# An antibody Fv on an Alistipes Arm DNA-binding domain

The surface this antibody fragment covers is mostly helical, rich in glutamate, glutamine and basic side chains, with a short stretch of strand at one side. It belongs to an Arm DNA-binding domain-containing protein from Alistipes.

Target: MYSWKQDGISVKVVLDKRYLRNNGAYPIRIRVIYKRILKEFNTGIEATPLEWEKIKSSKAKAFLGIQQHIKERFEMIVQITERLSEKQEFSIAALKSLFYEVTCPSLKVDKGQ

Starting design: VH: EVQLQQSGAELVKPGASVKLSCTASGFTSTDYELHWVKQRPEQGLEWIGRIDMKSGDTKYDPKFQGKATITADTSSNTAYLQLSSLTSEDTAVYYCARGRAMAYWGQGTTLTVSS VL: DIVLTQSQKFMSTSVGDRVSVTCKASQNIGGLLAWYQQKPGQSPKALIYSTANRFSGVPDRFTGSGSGTDFTLTISNVQSEDLAEYFCQQNLSSPPTFGGGTKLEIK

Predicted complex (target, then binder):
Amino acid sequence: MYSWKQDGISVKVVLDKRYLRNNGAYPIRIRVIYKRILKEFNTGIEATPLEWEKIKSSKAKAFLGIQQHIKERFEMIVQITERLSEKQEFSIAALKSLFYEVTCPSLKVDKGQ
Amino acid sequence: EVQLQQSGAELVKPGASVKLSCTASGFTSTDYELHWVKQRPEQGLEWIGRIDMKSGDTKYDPKFQGKATITADTSSNTAYLQLSSLTSEDTAVYYCARGRAMAYWGQGTTLTVSS
Amino acid sequence: DIVLTQSQKFMSTSVGDRVSVTCKASQNIGGLLAWYQQKPGQSPKALIYSTANRFSGVPDRFTGSGSGTDFTLTISNVQSEDLAEYFCQQNLSSPPTFGGGTKLEIK
């Protein structure tokens, strides 16, 4: 699916087969590797291996929302990573902090749904 | 430290072609995206296309298909924008920008197409 | 193509004020929105990426917010050097697209 690398940092969308769920599905995660340190970020999406193959390549309307959600998470992580790397400030901790600041703004979160 | 240096201003006649350049320096990686963006005096920014500096893969806005050709010389860290069949509509400032976030911009190259 | 609309082409404000520049996307772009500042005679300068992340050297009076289709750049305690045109940009979908710009004038 999506991958990116620069300056020894690798960002890749993976099906994480280490964590089988009840329905035969595995979580789809964004894997970041830097200097042998690995961090995976959840997309909130799970897929069986068959669904995973469809998500990677299908142009069907049923998969557009899932594909966009995965792409959004991937691009967010890549842009943060690229920025930190170009300033020589990259660390897994810095990436986590900035990514969760955007995706889970703890301030002003409305309890309304 | 990091810099995108663009070629100088151009004055050309309609129907001609021009090749603009953008040279990156101070960056540690040669595996990056390089984008070209057009700006006209009373108009916003228009994305022309991009090149992957490592693979040479290109992508264009359909509006610029056939007008623009983006190439690169990885040994010199230089990207090129060639514009063909020039008209007055091609008179603009052309920027290069580095990275997916377009965090670094060149100084711009003014192209004037005048009879 | 995703159209970004900045409904106000011009805004006028005073030093010390708070001003908000808005950007509306024609479809959901999640959080993949950036803001650029272009001062007269200069190239664009990156301010904000991924909706709310400031680039290095950008003052904290510049804040970004929003999600989905509605986004805002807020400039608190406006300074005279903030005289510029401000553009939003999305890069979720190719081609990346820019808003039409908002010119901020300081009295």

Binder residues are marked VH or VL, and unmarked residues are the target's. Numbering is sequential along each chain. Every structure and effect on binding here is a computed estimate, presumably reasonable but never measured. Each step mutates the current lead, which at first is the starting design.

## The CDR3 loops and their neighbours

Problem 1. VH Asp31 grazes Lys5 and Gln6, while VL Leu92 lies against Gln68, Lys71 and Glu72. What does VH Asp31Arg + VL Leu92Met do?

Solution. The pair is predicted to impair binding severely, and no reliable pose emerges. Placing a positive charge near Lys5 may be costly, but neither mutation is tested alone.

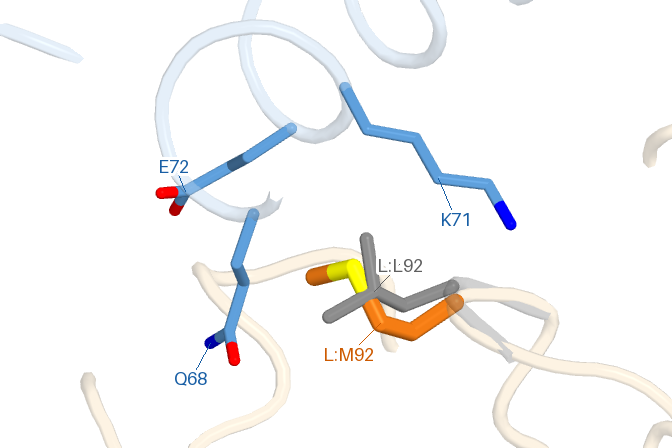
VL Leu92Met overlaid on the earlier pose near Gln68, Lys71 and Glu72, with the old side chain gray, the new one orange and target residues blue. In every panel, a dashed line is a polar contact in that particular model; the discussion ignores those that don't recur across predictions.

Problem 2. VH Ala103 has no steady contact with the target. How does VH Ala103Glu fare?

Solution. It is predicted to impair binding greatly, leaving the complex uncertain. The added carboxylate may be repelled by nearby Glu82, or may simply lack room.

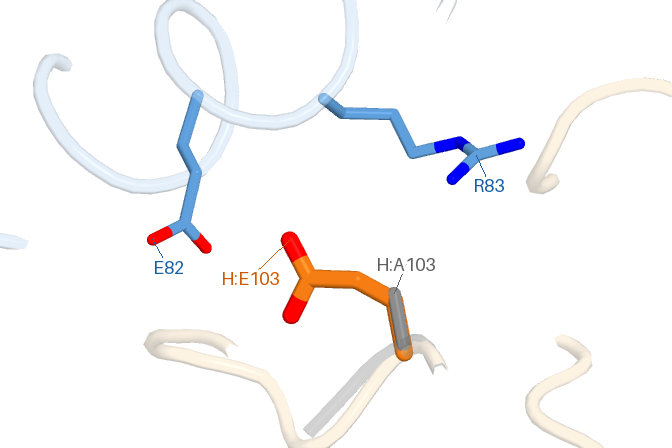
VH Ala103Glu on the earlier pose, beside Glu82 and Arg83.

Problem 3. VL Asn91 hydrogen-bonds to Gln79. What follows from VL Asn91Tyr?

Solution. Tyrosine is predicted to impair binding sharply. No dependable pose is found, but the ring probably cannot fit where the short amide reaches Gln79.

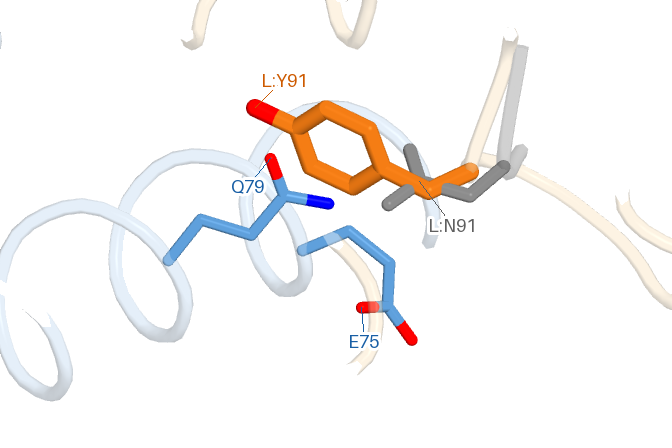
VL Asn91Tyr on the earlier pose, with Glu75 and Gln79.

Problem 4. VH Arg100 forms a salt bridge with Glu75, and both it and VH Ala101 make backbone hydrogen bonds to Glu82. What about VH Arg100Tyr + VH Ala101Leu?

Solution. This step is predicted to impair binding. The tyrosine touches Trp4, Phe74, Glu75 and Val78, and the leucine meets Glu75 and Gln79. However, the salt bridge is gone and the pose shifts: VH Tyr104 loses its bond to Arg83, and VL Tyr49 leaves Ile80 and Arg83. The new packing apparently cannot repay these losses.

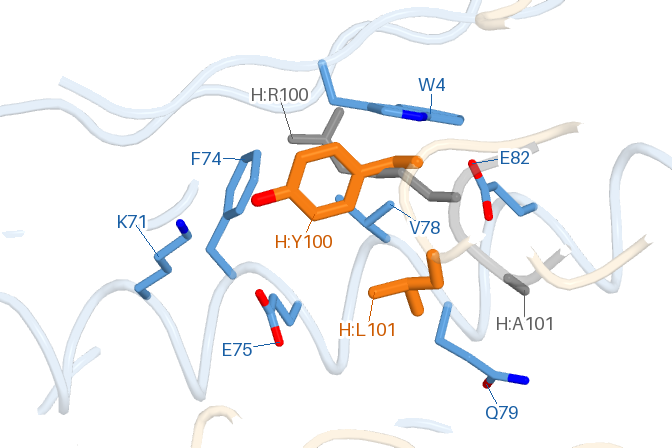
VH Arg100Tyr + VH Ala101Leu among Trp4, Phe74, Glu75, Val78, Gln79 and Glu82.

Problem 5. VH Gly99 just reaches Glu82, while VH Tyr104 hydrogen-bonds to Arg83 and rests on Glu86. What is the effect of VH Gly99Leu + VH Tyr104Leu?

Solution. Together they are predicted to impair binding heavily, with no trustworthy pose. Leucine offers neither glycine's backbone freedom nor tyrosine's hydroxyl, and either loss could matter.

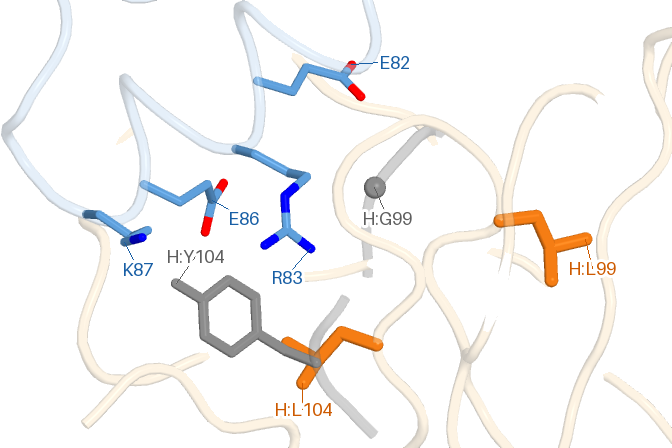
VH Gly99Leu + VH Tyr104Leu near Glu82, Arg83, Glu86 and Lys87.

Problem 6. VH Arg98 forms a salt bridge with Glu86. How does VH Arg98Gln compare?

Solution. The mutation is predicted to impair binding severely, and the Fv cannot be placed with confidence. Glutamine is polar but shorter and neutral, suggesting that charge and reach count here.

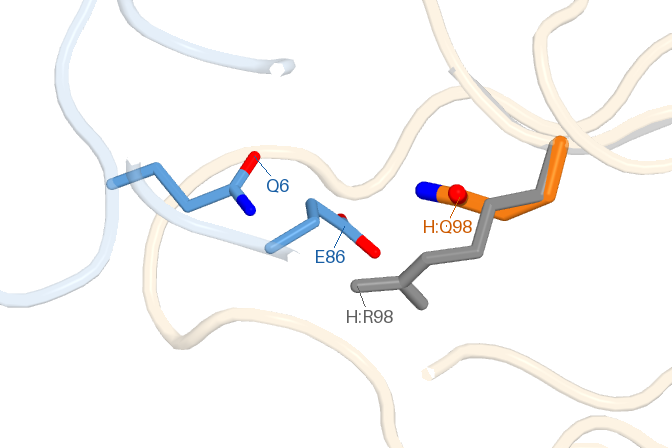
VH Arg98Gln on the earlier pose, with Gln6 and Glu86.

## CDR-L2 and CDR-H1

Problem 7. VL Ser56 sits against Lys87. What does VL Ser56Gln do?

Solution. It is predicted to impair binding greatly, and the pose becomes unreliable. The space beside Lys87 may suit only a small side chain.

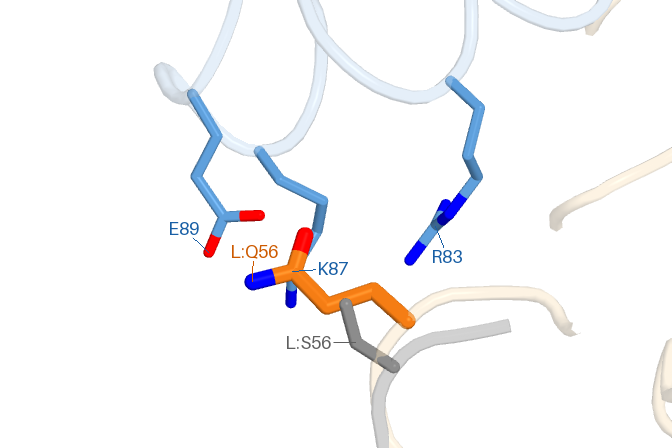
VL Ser56Gln on the earlier pose, near Arg83, Lys87 and Glu89.

Problem 8. VL Ala52 makes no lasting target contact. What happens with VL Ala52Val?

Solution. Valine is predicted to improve binding, and this variant becomes the current lead. It makes no lasting contact either, so the contacts do not explain the gain.

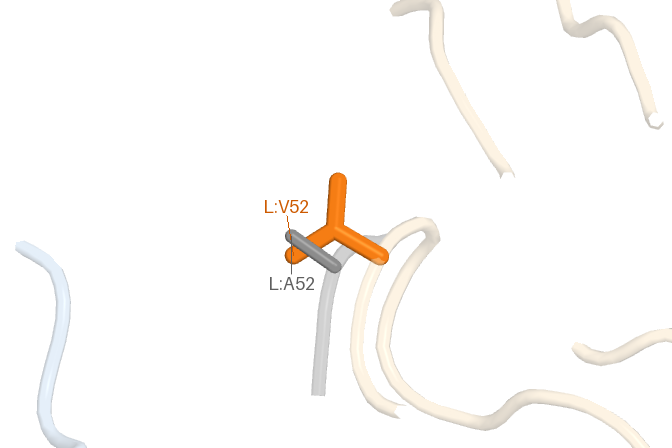
VL Ala52Val, with no target residue close enough to draw.

Problem 9. VH Thr28 brushes Gln88, and VH Asp31 lightly touches Lys5 and Gln6. How does VH Thr28Lys + VH Asp31Asn fare?

Solution. The combination is predicted to impair binding sharply and yields no convincing pose. Such faint original contacts do not account for so large an effect.

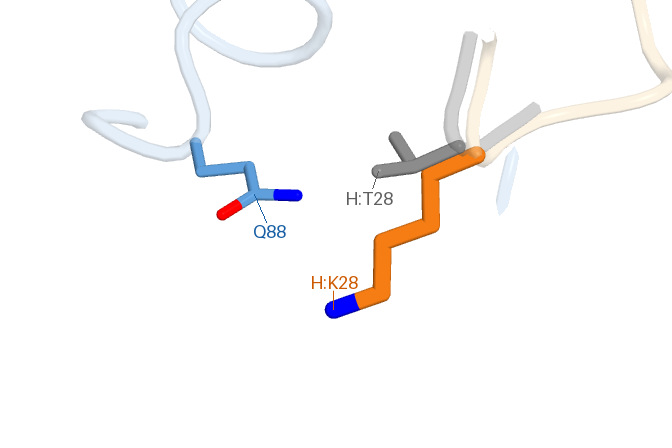
VH Thr28Lys on the earlier pose, next to Gln88.

Problem 10. In the current lead, VH Ser29 hydrogen-bonds to Asp7, and VL Leu32 lies against Glu72 and Glu75. What about VH Ser29Arg + VL Leu32Tyr?

Solution. These mutations are predicted to impair binding heavily, leaving the placement unresolved. Both enlarge side chains already touching the target, so either could cause crowding.

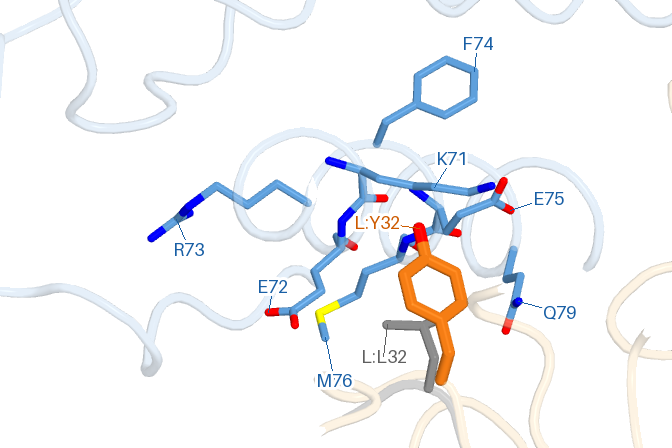
VL Leu32Tyr on the earlier pose, facing Glu72, Glu75, Met76 and their neighbours.

Problem 11. VH Thr30 has no consistent partner on the target. What follows from VH Thr30Tyr?

Solution. This step is predicted to impair binding severely, without a reliable pose. A large ring may obstruct the loop's approach to Gln6 and Asp7.

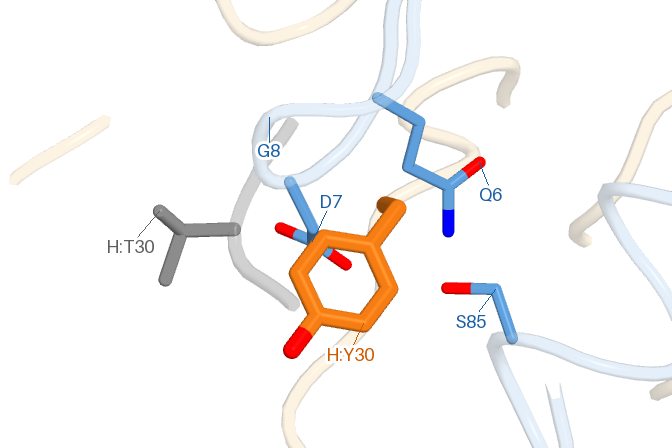
VH Thr30Tyr on the earlier pose, near Gln6, Asp7, Gly8 and Ser85.

## The VL loops along the helical face

Problem 12. VL Gly31 has no steady contact, and VL Asn53 only skims Ile80. What is the effect of VL Gly31Tyr + VL Asn53Leu?

Solution. The pair is predicted to improve binding greatly, and both mutations join the current lead. VL Tyr31 covers Met76 and Val102, while VL Leu53 nestles among Ile80, Leu98, Glu101 and Val102. Elsewhere, VH gains packing against Gln6, Val78 and Arg83, though VL Ser56 loses its packing against Lys87. Burying a largely hydrophobic patch probably drives the gain, but each mutation's share is unknown.

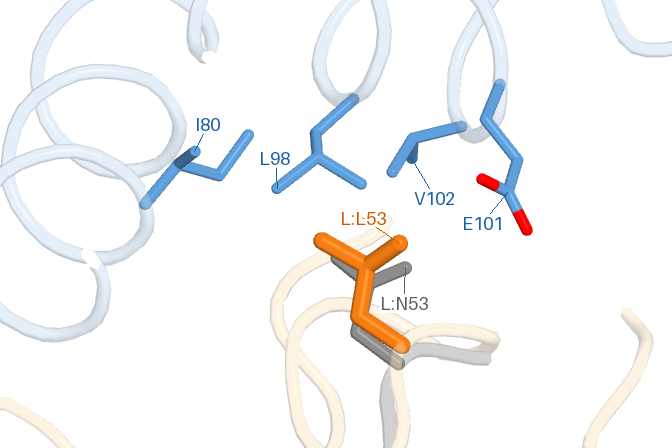
VL Asn53Leu with Ile80, Leu98, Glu101 and Val102.

Problem 13. VL Tyr31 touches Met76 and Val102, and VL Leu92 touches Gln68, Lys71 and Glu72. How does VL Tyr31Arg + VL Leu92Asn compare?

Solution. Binding is predicted to stay about the same, so the current lead is kept. The arginine still meets Met76 and forms a salt bridge with Glu72, and the asparagine hydrogen-bonds to Gln68. These polar gains seem to offset the losses, which include the VL Asn28 bond to Gln68 and the VL Leu53 contact with Leu98.

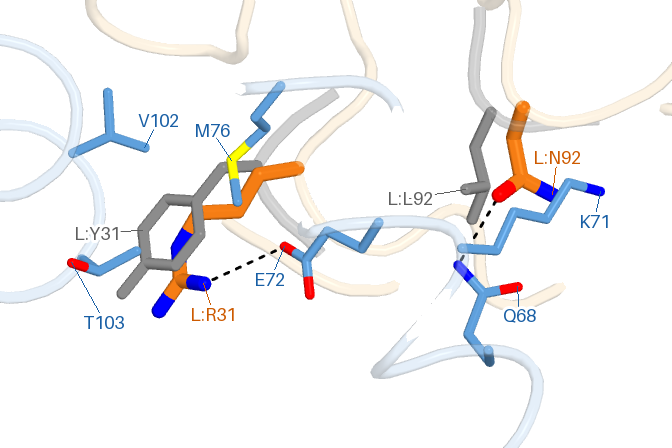
VL Tyr31Arg + VL Leu92Asn near Gln68, Lys71, Glu72, Met76 and Val102.

Problem 14. VH Ser29 hydrogen-bonds to Asp7, and VL Leu53 contacts Ile80, Leu98, Glu101 and Val102. What does VH Ser29Asn + VL Leu53Met do?

Solution. It is predicted to impair binding sharply. The asparagine keeps a bond to Asp7, but the methionine reaches only Leu98 and Val102, and VL Ser50 loses touch with Val102. Branched leucine may fill this patch better, although the VH mutation could also contribute.

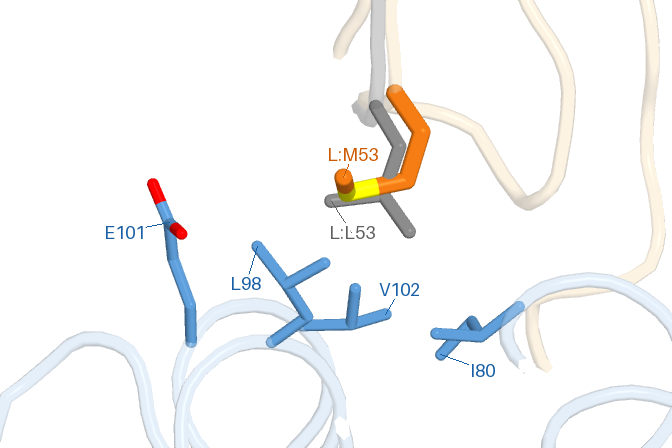
VL Leu53Met with Ile80, Leu98, Glu101 and Val102.

## VH and VL loops across the site

Problem 15. VH Asp31 rests on Gln6. VH Arg100 pairs with Glu75, touches Val78 and bonds to Glu82 through its backbone. What happens with VH Asp31Trp + VH Arg100Lys?

Solution. The two are predicted to impair binding severely, and no credible pose results. Tryptophan may be too bulky beside the strand, or lysine may fail to match arginine's reach despite sharing its charge.

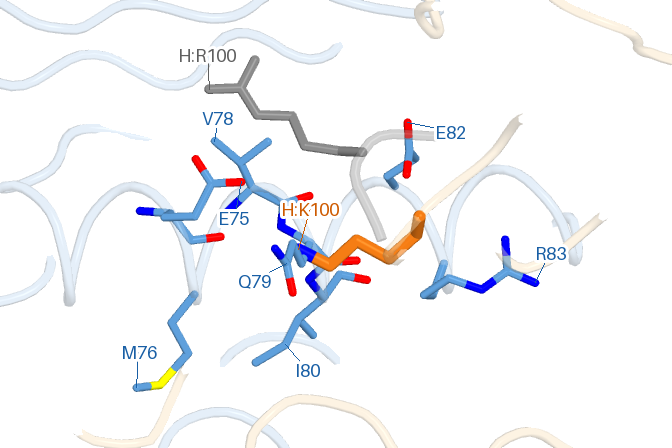
VH Arg100Lys on the earlier pose, facing Glu75, Val78, Glu82 and their neighbours.

Problem 16. VH Asp31 rests on Gln6, and VL Val52 by now touches Val102. What about VH Asp31Gly + VL Val52Arg?

Solution. This step is predicted to improve binding and gives the new current lead. VH Gly31 makes a backbone hydrogen bond to Gln6, and VL Arg52 stretches over Val102 and Pro105. VH Thr30 gains bonds to Asp7 and VH Val2 meets Glu86, while VL contacts with Gln68 and some packing against Glu75 lapse. Glycine may let CDR-H1 settle closer as arginine's long chain extends the packing, but their effects are not separated.

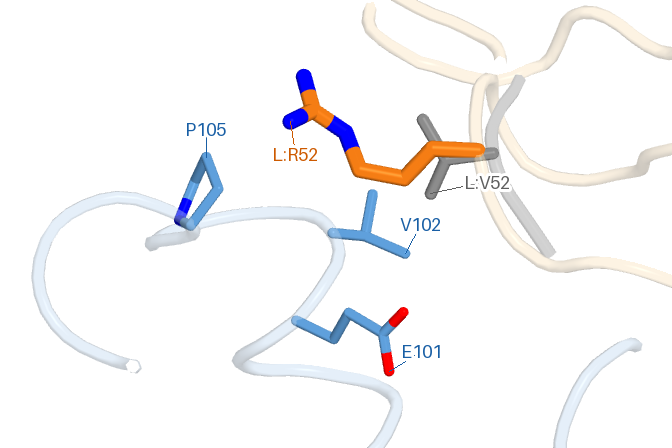
VL Val52Arg beside Glu101, Val102 and Pro105.

Problem 17. VH Arg98 pairs with Glu86. VL Tyr31 now contacts Arg73, Met76, Val102 and Thr103, with a backbone bond to Glu72. How does VH Arg98Gly + VL Tyr31Ile fare?

Solution. It is predicted to impair binding greatly. The isoleucine retains Met76 and Val102, but the salt bridge vanishes, the pose shifts, and VH Val2 and VH Thr30 lose their recent gains. Given step 6, removing the arginine is a likely cause.

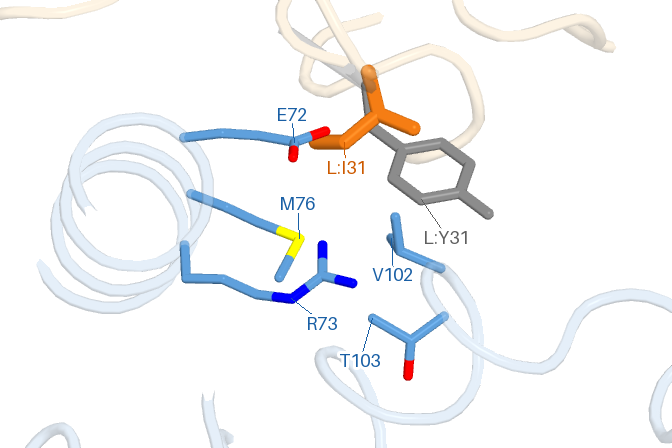
VL Tyr31Ile with Glu72, Arg73, Met76, Val102 and Thr103.

Problem 18. VH Arg100 lies against Trp4, Val78 and Glu82 and pairs with Glu75, while VL Tyr31 has the contacts just described. What follows from VH Arg100Pro + VL Tyr31Arg?

Solution. The pair is predicted to impair binding heavily. In a shifted pose, the proline touches only Glu82, and the new arginine contacts Glu72 and Val102. Proline has neither a charge for Glu75 nor a backbone NH for Glu82. It is the likelier cause, since VL Tyr31Arg is tolerated in step 13, albeit in a different setting.

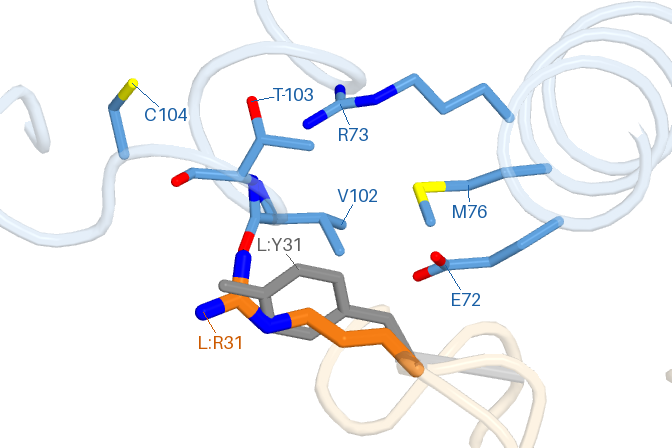
VL Tyr31Arg near Glu72, Arg73, Met76, Val102 and Thr103.

## The whole interface

The best design comes from step 16 and is predicted to bind far better than the start. It carries VH Asp31Gly + VL Gly31Tyr + VL Ala52Arg + VL Asn53Leu, with the arginine arriving by way of valine.

Final design: VH: EVQLQQSGAELVKPGASVKLSCTASGFTSTGYELHWVKQRPEQGLEWIGRIDMKSGDTKYDPKFQGKATITADTSSNTAYLQLSSLTSEDTAVYYCARGRAMAYWGQGTTLTVSS VL: DIVLTQSQKFMSTSVGDRVSVTCKASQNIGYLLAWYQQKPGQSPKALIYSTRLRFSGVPDRFTGSGSGTDFTLTISNVQSEDLAEYFCQQNLSSPPTFGGGTKLEIK

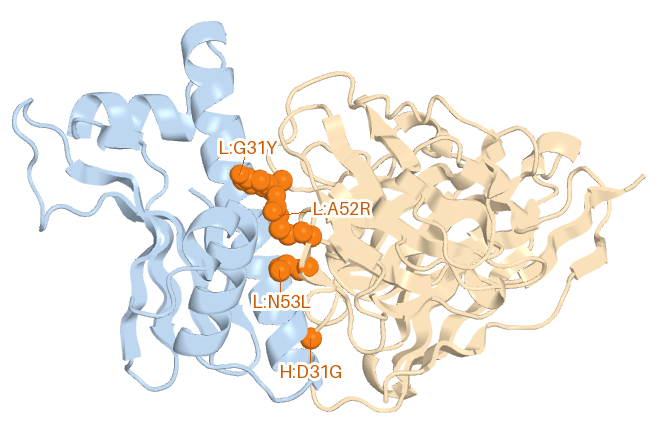
The final complex, with the target pale blue, the binder pale orange and side chains that differ from the start as orange spheres.

The predictions favor arginines at VH 98 and VH 100, facing Glu86 and Glu75, and a short amide at VL 91 for Gln79. VH Tyr104, VL Tyr49 and VL Phe55 supply aromatic packing around Arg83 and Glu86. The largest predicted gain accompanies covering Met76, Ile80, Leu98 and Val102 with tyrosine at VL 31 and leucine at VL 53. Glycine at VH 31, together with a long side chain at VL 52, adds to it.

The predictions disfavor replacing either CDR-H3 arginine, placing an acid at VH 103, or adding bulk at VH 30, VL 56 or VL 91. Overall, they favor a binder that keeps its salt bridges, stays compact beside the strand and covers the target's hydrophobic patch.